# Shaping a minibinder for a bacterial VRR-NUC domain

How can a small protein cover a surface that is both oily and charged? This site on a bacterial VRR-NUC domain-containing protein mixes tryptophans and leucines with acidic, basic and amide side chains. Burying hydrocarbon is generally rewarding, but polar groups that lose their water need new partners.

Target sequence: MSEHDEQVALFEWAAWQVNLGVEPLRWLFAIPNGGLRNKATAGKLKAEGVKAGVPDVMLPFPSQNYNGLFIEMKFGNNKPTPKQIEWLAWLNGMNYQAKVARGFEEAKQIIEDYLLGLGEPYAQTNE

The starting binder, a helical protein of 63 residues: QLSAGERQSAAFQAARRSVKRLLDTAAAVVAGDEEARSKLSPAQVRLIVKRYPPDELERLRSQ

Predicted complex (target, then binder):
């Protein structure tokens, strides 16, 4: 089992959800963050604006209180790098939800909670 | 005409309803409801049973 396998499972699940009527997951997408093969390829991607530490997955669809969702995918006990921590903090400060998911099941739960509006501060204040 | 904020809230509520409808279908499938299962392919039924254990459905549907 690898981080790659978990992310593939996530996008297979998302496609299945779309087929069953959960249309916003049509817009879930992967942000390419690496897989550099040589210095020329790395330089081209950097010049095109690829940035280290950007989360792996984005849903550009609003929840009740957030403008969109970013997910940093992790496998096993791997921790976010300093750049990943910086990006997560920035995004959460800009009214996005940005979370770490350890594998497919956590990512699925984060997305489901996001689309249902679970734990959002605005929902709590309306009680 | 709706404002941008009102359009976003309406989009959120429509998405939330679609998730709730899917969860209701999943619960019926997991419970063995033949009518619900007949509306899906065998592969979809297997995927629902694999990905939606009863405790997960209870958590998500209690909202």
């Amino acid at each position: 089992m690898s981080e790659h396998d978990e992310q593939v499972a996530l996008f297979e699940w998302a496609a299945w959800q779309v087929n069953l009527g959960v249309e916003p997951l049509r817009w879930l997408f992967a942000i390419p963050n690496g897989g550099l093969r040589n210095k020329a390829t790395a330089g081209k991607l950097k010049a095109e604006g690829v940035k280290a530490g950007v989360p792996d997955v984005m849903l550009p669809f609003p929840s009740q209180n957030y403008n969109g969702l970013f997910i940093e995918m992790k496998f096993g006990n791997n921790k976010p790098t300093p750049k990943q921590i910086e990006w997560l903090a920035w995004l959460n400060g800009m009214n996005y939800q940005a979370k770490v998911a350890r594998g497919f099941e956590e990512a699925k739960q984060i997305i489901e909670d996001y689309l249902l509006g679970l734990g959002e501060p605005y929902a709590q204040t309306n009680e | 005409q709706l404002s941008a904020g009102e359009r976003q809230s309406a989009a959120f509520q429509a998405a939330r309803r679609s998730v709730k409808r899917l969860l209701d279908t999943a619960a019926a499938v997991v419970a063995g409801d033949e009518e619900a299962r007949s509306k899906l392919s065998p592969a979809q039924v297997r995927l629902i049973v694999k990905r939606y254990p009863p405790d997960e459905l209870e958590r998500l549907r209690s909202q």

All structures and binding effects described here are computed, so however plausible they seem, they are predictions and not measurements.

Each round mutates the current lead, which at first is the starting binder. Target residues are labelled as such, and all others belong to the binder.

## Round 1: F12V and L60M

Phe12 in helix 1 lies against target Ser63, Gln64, Leu116 and Gly117, while Leu60 in helix 4 meets target Glu112 and Leu116. What do valine and methionine do in their places?

Prediction: The pair is computed to be highly unfavorable, and no reliable bound arrangement emerges. Valine may be too short to replace the ring, although either mutation could be responsible.

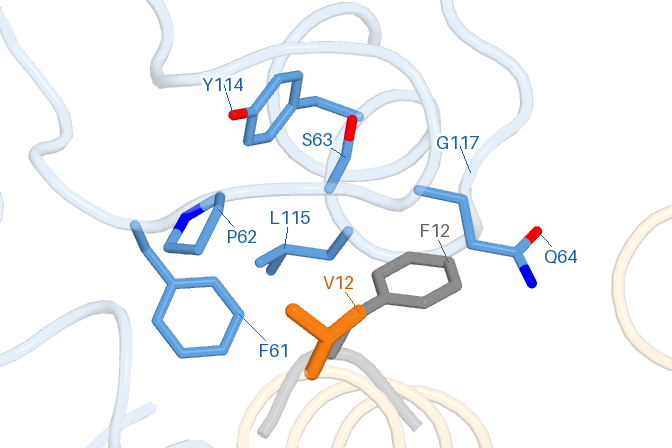
F12V near target Phe61, Ser63, Gln64 and Gly117, with the old side chain gray, the new one orange and target residues blue. Dashes in these pictures mark polar contacts in a single prediction; the text follows the consensus of the predictions, so the two can differ.

## Round 2: I48L and Y52V

Ile48 in helix 3 and Tyr52 in the following loop both touch target Trp16. Tyr52 also meets target Lys108 and hydrogen-bonds to target Gln17 and Glu112. How do leucine and valine compare?

Prediction: The variant underperforms badly in silico, and its placement is uncertain. Valine offers neither ring nor hydroxyl, a plausible cost that cannot be separated from that of I48L.

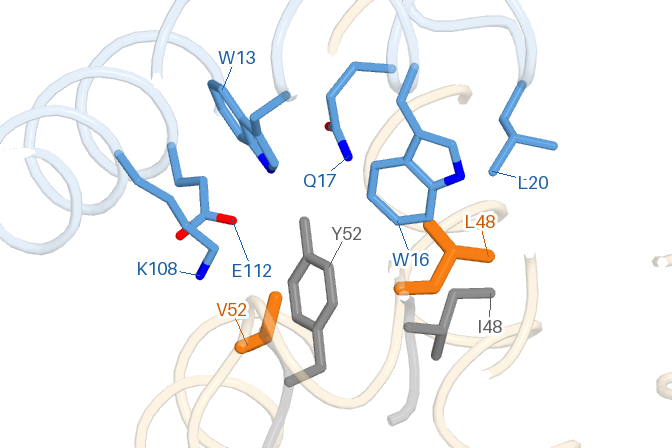
I48L and Y52V overlaid on the lead, near target Trp16, Gln17 and Glu112.

## Round 3: F12Y and Y52D

Phe12, beside target Ser63 and Gln64, gains a hydroxyl, and Tyr52, which bonds to target Gln17 and Glu112, becomes aspartate. What follows?

Prediction: Predicted affinity decreases sharply, with no dependable complex to inspect. Aspartate might be repelled by target Glu112, and the added hydroxyl could carry its own penalty.

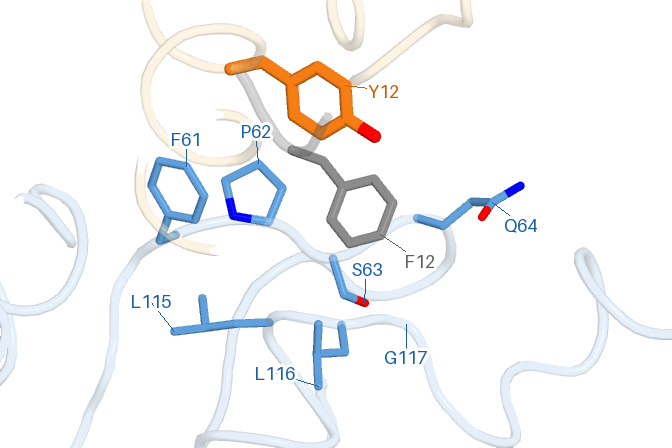
F12Y overlaid on the lead, near target Ser63, Gln64 and Leu116.

## Round 4: Q44D and L60Y

Gln44 in helix 3 only grazes target Trp16 and Leu20, and Leu60 rests on target Glu112 and Leu116. What happens with aspartate and tyrosine?

Prediction: The modelled interaction gets stronger, and this becomes the current lead. Asp44 hydrogen-bonds to target Trp16. Tyr60 keeps leucine's contacts, reaches target Leu118 and hydrogen-bonds to target Asp113. Both pairings match a donor with a carboxylate, and either could explain the gain.

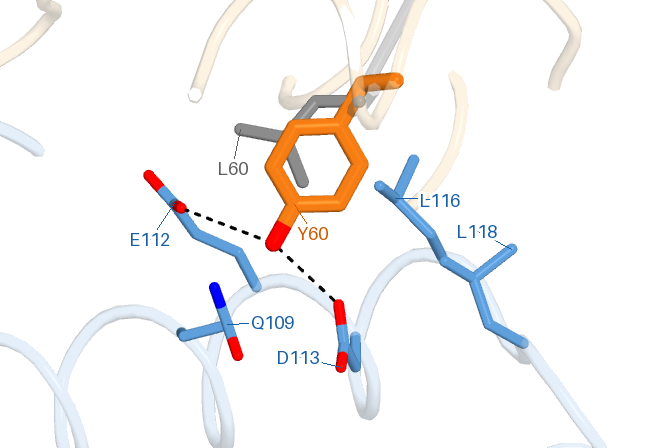
L60Y beside target Glu112, Asp113, Leu116 and Leu118.

## Round 5: Y52F and Q63M

Tyr52 now hydrogen-bonds to target Trp13, Gln17 and Glu112, and the terminal Gln63 touches target Leu118. How do phenylalanine and methionine fare?

Prediction: They are strongly disfavored by the calculation, which finds no trustworthy binding geometry. Phenylalanine keeps the ring but cannot make the hydroxyl's bonds, which suggests that these matter, though Q63M may contribute.

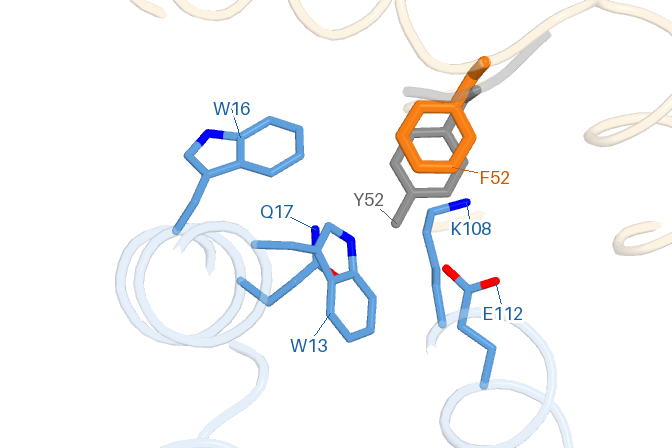
Y52F overlaid on the lead, near target Trp13, Gln17 and Glu112.

## Round 6: V19L and L22F

In helix 1, Val19 contacts target Val22, Leu115 and Leu116, while the binder's Leu22 contacts target Gln17, Leu20 and Val22. What does enlarging both do?

Prediction: Predicted affinity increases, and both mutations are carried forward. The old contacts persist, while Leu19 adds target Glu112 and Phe22 adds target Trp16. Together the larger side chains probably fill this mostly nonpolar stretch better, even though Tyr52 loses its bond to target Gln17.

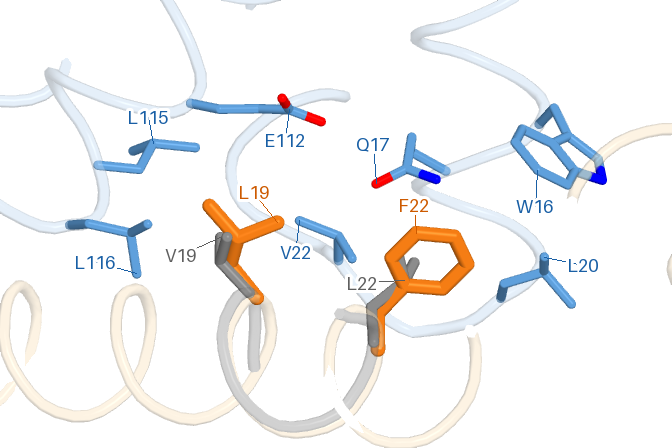
V19L and L22F among target Trp16, Leu20, Val22, Glu112 and Leu115.

## Round 7: D44E

Asp44 accepts a hydrogen bond from target Trp16. What if the same charge sits one carbon farther out?

Prediction: The modelled interaction gets much weaker. Glu44 loses the bond and merely brushes target Leu20, while Phe22 and Tyr52 also shed some packing. The carboxylate's position appears to matter more than its charge alone.

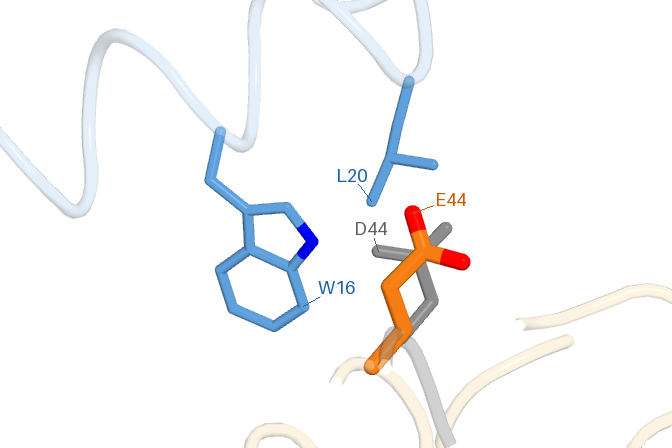
D44E beside target Trp16 and Leu20.

## Round 8: R51L and Q63R

Arg51 in helix 3 touches target Phe104 and forms a salt bridge with target Glu105. Gln63 lies on target Leu116 and Leu118. What comes of leucine at 51 and arginine at 63?

Prediction: Predicted affinity is about unchanged, so the current lead stays. Leu51 packs against target Trp16 and Phe104 and keeps a backbone hydrogen bond to target Lys108, while Arg63 makes little contact. The salt bridge may be dispensable, or offset by nonpolar packing.

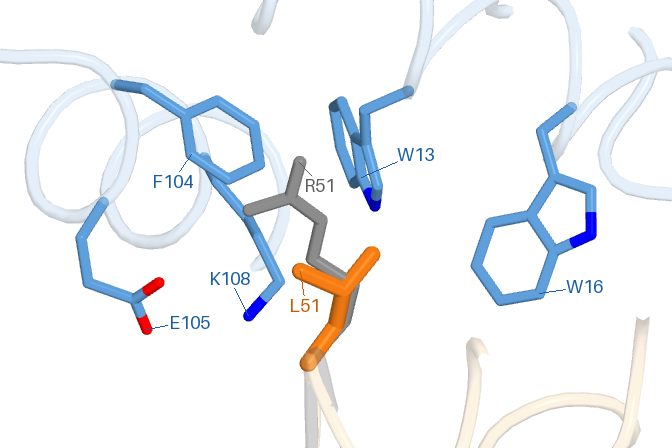
R51L near target Trp16, Phe104, Glu105 and Lys108.

## Round 9: Y52Q and Y60L

Tyr52 bonds to target Trp13 and Glu112, and Tyr60 bonds to target Asp113 while covering nearby leucines. How does the binder do with glutamine and leucine instead?

Prediction: It underperforms by a wide margin in silico. Gln52 finds no lasting partner, Leu60 touches only target Leu116, and Glu56 loses its salt bridge to target Lys108. A flexible amide probably cannot replace a rigidly held hydroxyl, but this round does not separate the mutations.

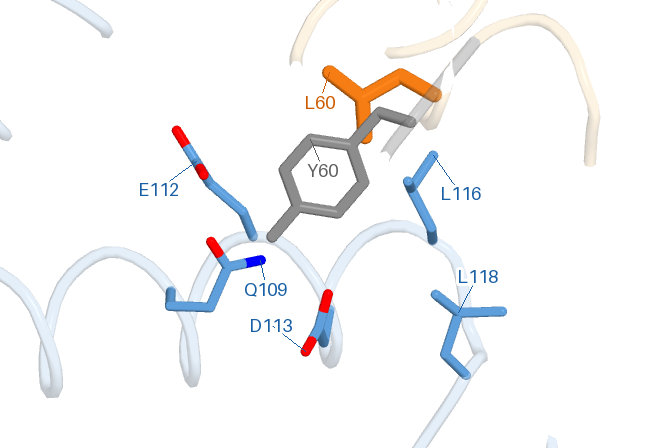
Y60L beside target Glu112, Asp113, Leu116 and Leu118.

## Round 10: R51F and Q63R

Arg51, next to target Phe104 and Glu105, becomes aromatic, and Gln63, on target Leu116 and Leu118, again becomes arginine. What is the effect?

Prediction: The combination is computed to be unfavorable. Phe51 touches target Trp13, Trp16 and Phe104 but loses both the salt bridge and the backbone bond to target Lys108, and Arg63 has no stable contact. Since round 8 shares Q63R, the difference points to phenylalanine, whose bulk may displace the backbone.

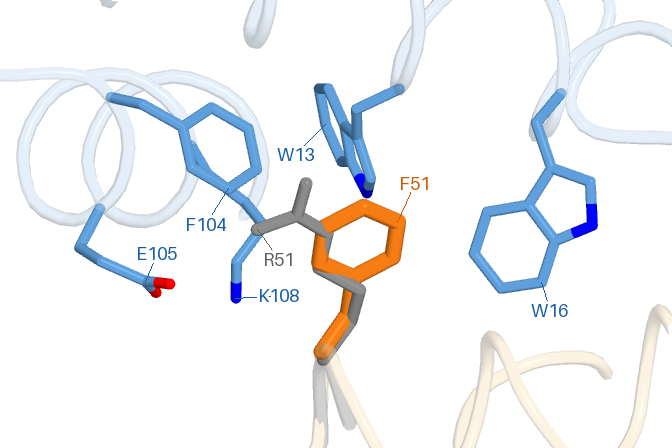
R51F among target Trp13, Trp16, Phe104 and Lys108.

## Round 11: E56L

Glu56 in helix 4 pairs with target Lys108 but also sits near the acidic target Glu105 and Glu112. What does removing its charge do?

Prediction: The modelled interaction stays about level, and the mutation is not kept. Leu56 only skims target Lys108 and Glu112. Lost attraction and relieved repulsion may roughly cancel.

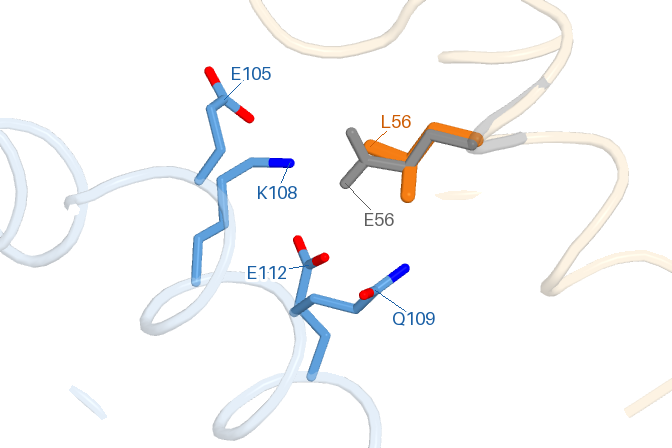
E56L near target Glu105, Lys108 and Glu112.

## Round 12: R16D and R59P

Arg16 in helix 1 lies against target Leu116 and bonds to its backbone. Arg59 in helix 4 touches target Gln109 and forms a salt bridge with target Asp113. How do aspartate and proline compare?

Prediction: Predicted affinity decreases steeply. Neither new residue holds a contact with the target. Aspartate cannot donate arginine's hydrogen bond and proline may distort helix 4, so both could contribute.

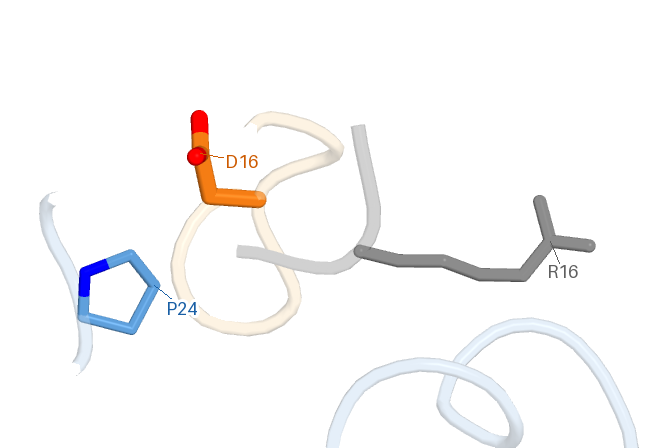
R16D with target Pro24, the earlier binder overlaid on the variant.

## Round 13: D44Q and I48R

Asp44 hydrogen-bonds to target Trp16, and Ile48 packs against the same residue. What happens with glutamine and arginine there?

Prediction: The pair is heavily disfavored by the calculation, leaving no credible structure to interpret. A long, charged side chain may fit poorly in isoleucine's place, and the aspartate's bond is probably lost too.

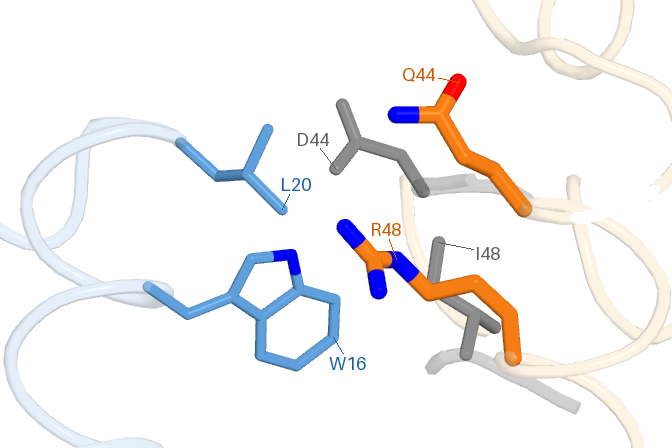
D44Q and I48R overlaid on the lead, beside target Trp16 and Leu20.

## Round 14: R16P

Arg16 both packs against and hydrogen-bonds to target Leu116. What does proline do at this position?

Prediction: This mutation is computed to be very unfavorable. Pro16 scarcely reaches target Leu115 and Leu116, Gln8 leaves target Pro62, and Phe12 leaves target Leu115. Besides removing arginine's reach, proline lacks a backbone NH and likely disturbs helix 1.

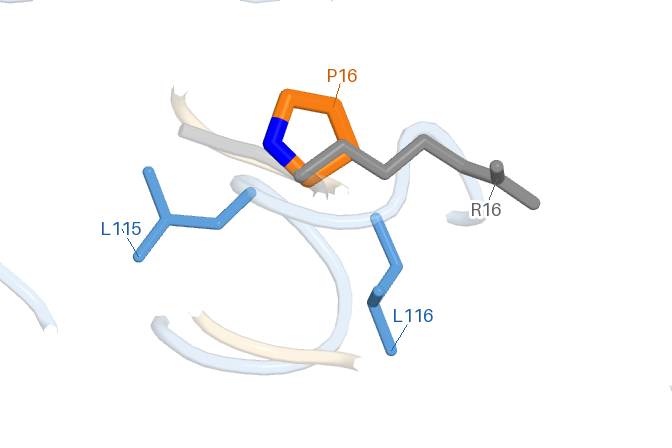
R16P beside target Leu115 and Leu116.

## Round 15: V49K and Y60L

Val49 in helix 3 has no regular target partner, whereas Tyr60 engages target Glu112, Asp113, Leu116 and Leu118. How do lysine and leucine fare?

Prediction: The variant roughly ties in silico, and the current lead stands. Lys49 stays off the interface and Leu60 touches only target Glu112. Unless lysine compensates, Tyr60 adds little, which suggests that Q44D drives round 4 and Y52Q drives round 9.

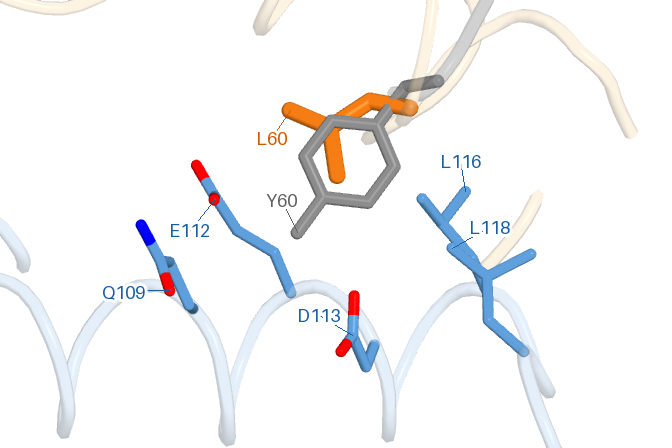
Y60L near target Gln109, Glu112, Asp113 and Leu116.

## Round 16: A15G

Ala15 in helix 1 sits against target Pro24 and Phe61. What follows from deleting its methyl group?

Prediction: Glycine is favored by the calculation and joins the current lead. It hardly touches those residues, but Ala11 gains target Phe61 and Pro62, and Phe12 trades target Leu115 for target Gln64. Glycine usually costs helix stability, yet here the freed space may let the helix settle against the target's loop.

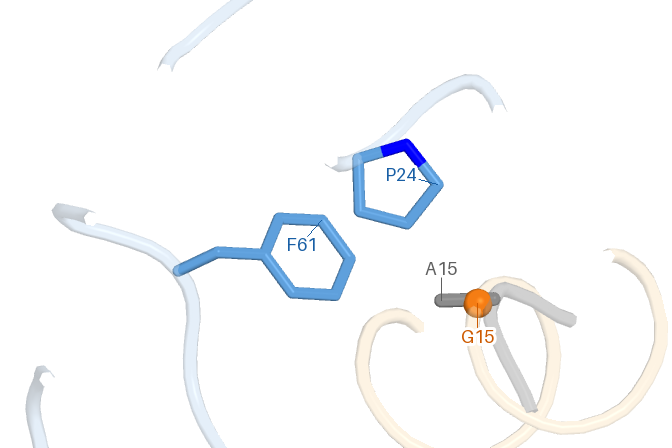
A15G beside target Pro24 and Phe61.

## Round 17: R16D

In the current lead, Arg16 still lies against target Leu116, now without the backbone bond. What does aspartate do on its own?

Prediction: The modelled interaction gets far weaker. Asp16 makes only glancing contact with target Leu115 and Leu116. As with proline, a short side chain that is poor at forming helices seems unable to replace arginine's long stem.

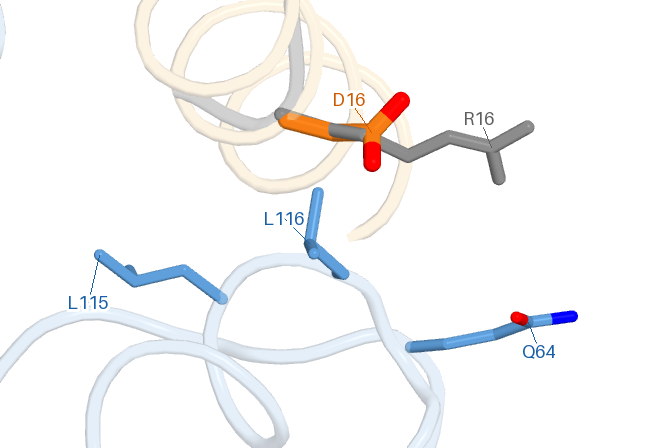
R16D near target Gln64, Leu115 and Leu116.

## Round 18: L47Y

Leu47 in helix 3 is among the residues surrounding target Trp16. What if it becomes tyrosine?

Prediction: The mutation is computed to be roughly neutral and is not carried forward. Tyr47 touches target Trp16 and Leu20 and bonds to target Gln17, but Phe22, Asp44 and Ile48 all lose their hold on target Trp16. The ring apparently exchanges existing contacts for new ones.

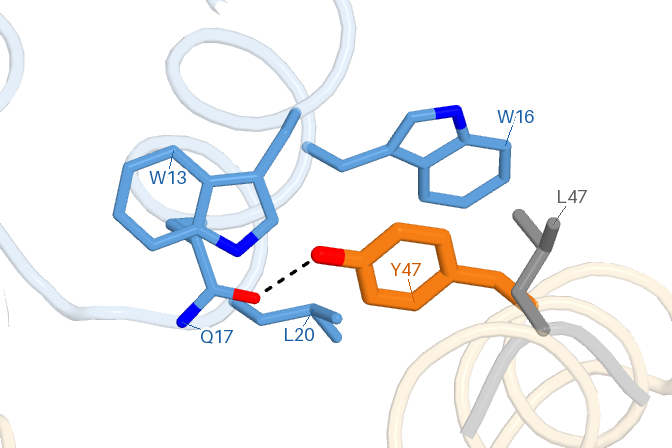
L47Y among target Trp13, Trp16, Gln17 and Leu20.

## The final design: A15G, V19L, L22F, Q44D and L60Y

The lead from round 16 ranks highest in this series and far outperforms the starting binder in silico.

Final sequence: QLSAGERQSAAFQAGRRSLKRFLDTAAAVVAGDEEARSKLSPADVRLIVKRYPPDELERYRSQ

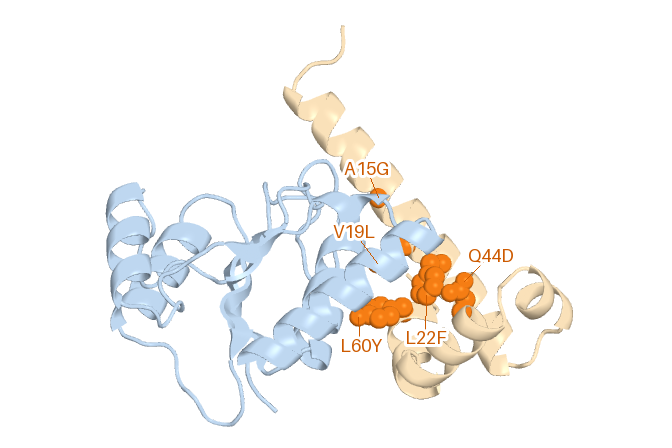
The final complex, with the target pale blue, the binder pale orange and side chains that differ from the start as orange spheres.

## What does this target want from a binder?

The predictions favor surrounding target Trp16 with nonpolar side chains at binder positions 22, 47 and 48, plus a short hydrogen-bond acceptor, aspartate, at 44. They also favor Tyr52, whose ring packs there while its hydroxyl reaches polar partners. Every variant lacking it ranks far lower, though each carries a second mutation.

Along helix 1, the preferred arrangement has Phe12 against the target's loops, tiny glycine at 15, long arginine at 16 over target Leu116, and the larger hydrophobic pair Leu19 and Phe22. Positions 51, 56 and 60 appear to tolerate leucine, as 47 does tyrosine and 63 arginine.

The calculations argue against aspartate or proline at 16, glutamate at 44 and phenylalanine at 51. On the weaker evidence of paired mutations, they also discourage replacing Phe12 or Ile48. A new contact is best judged together with the neighboring contacts it displaces.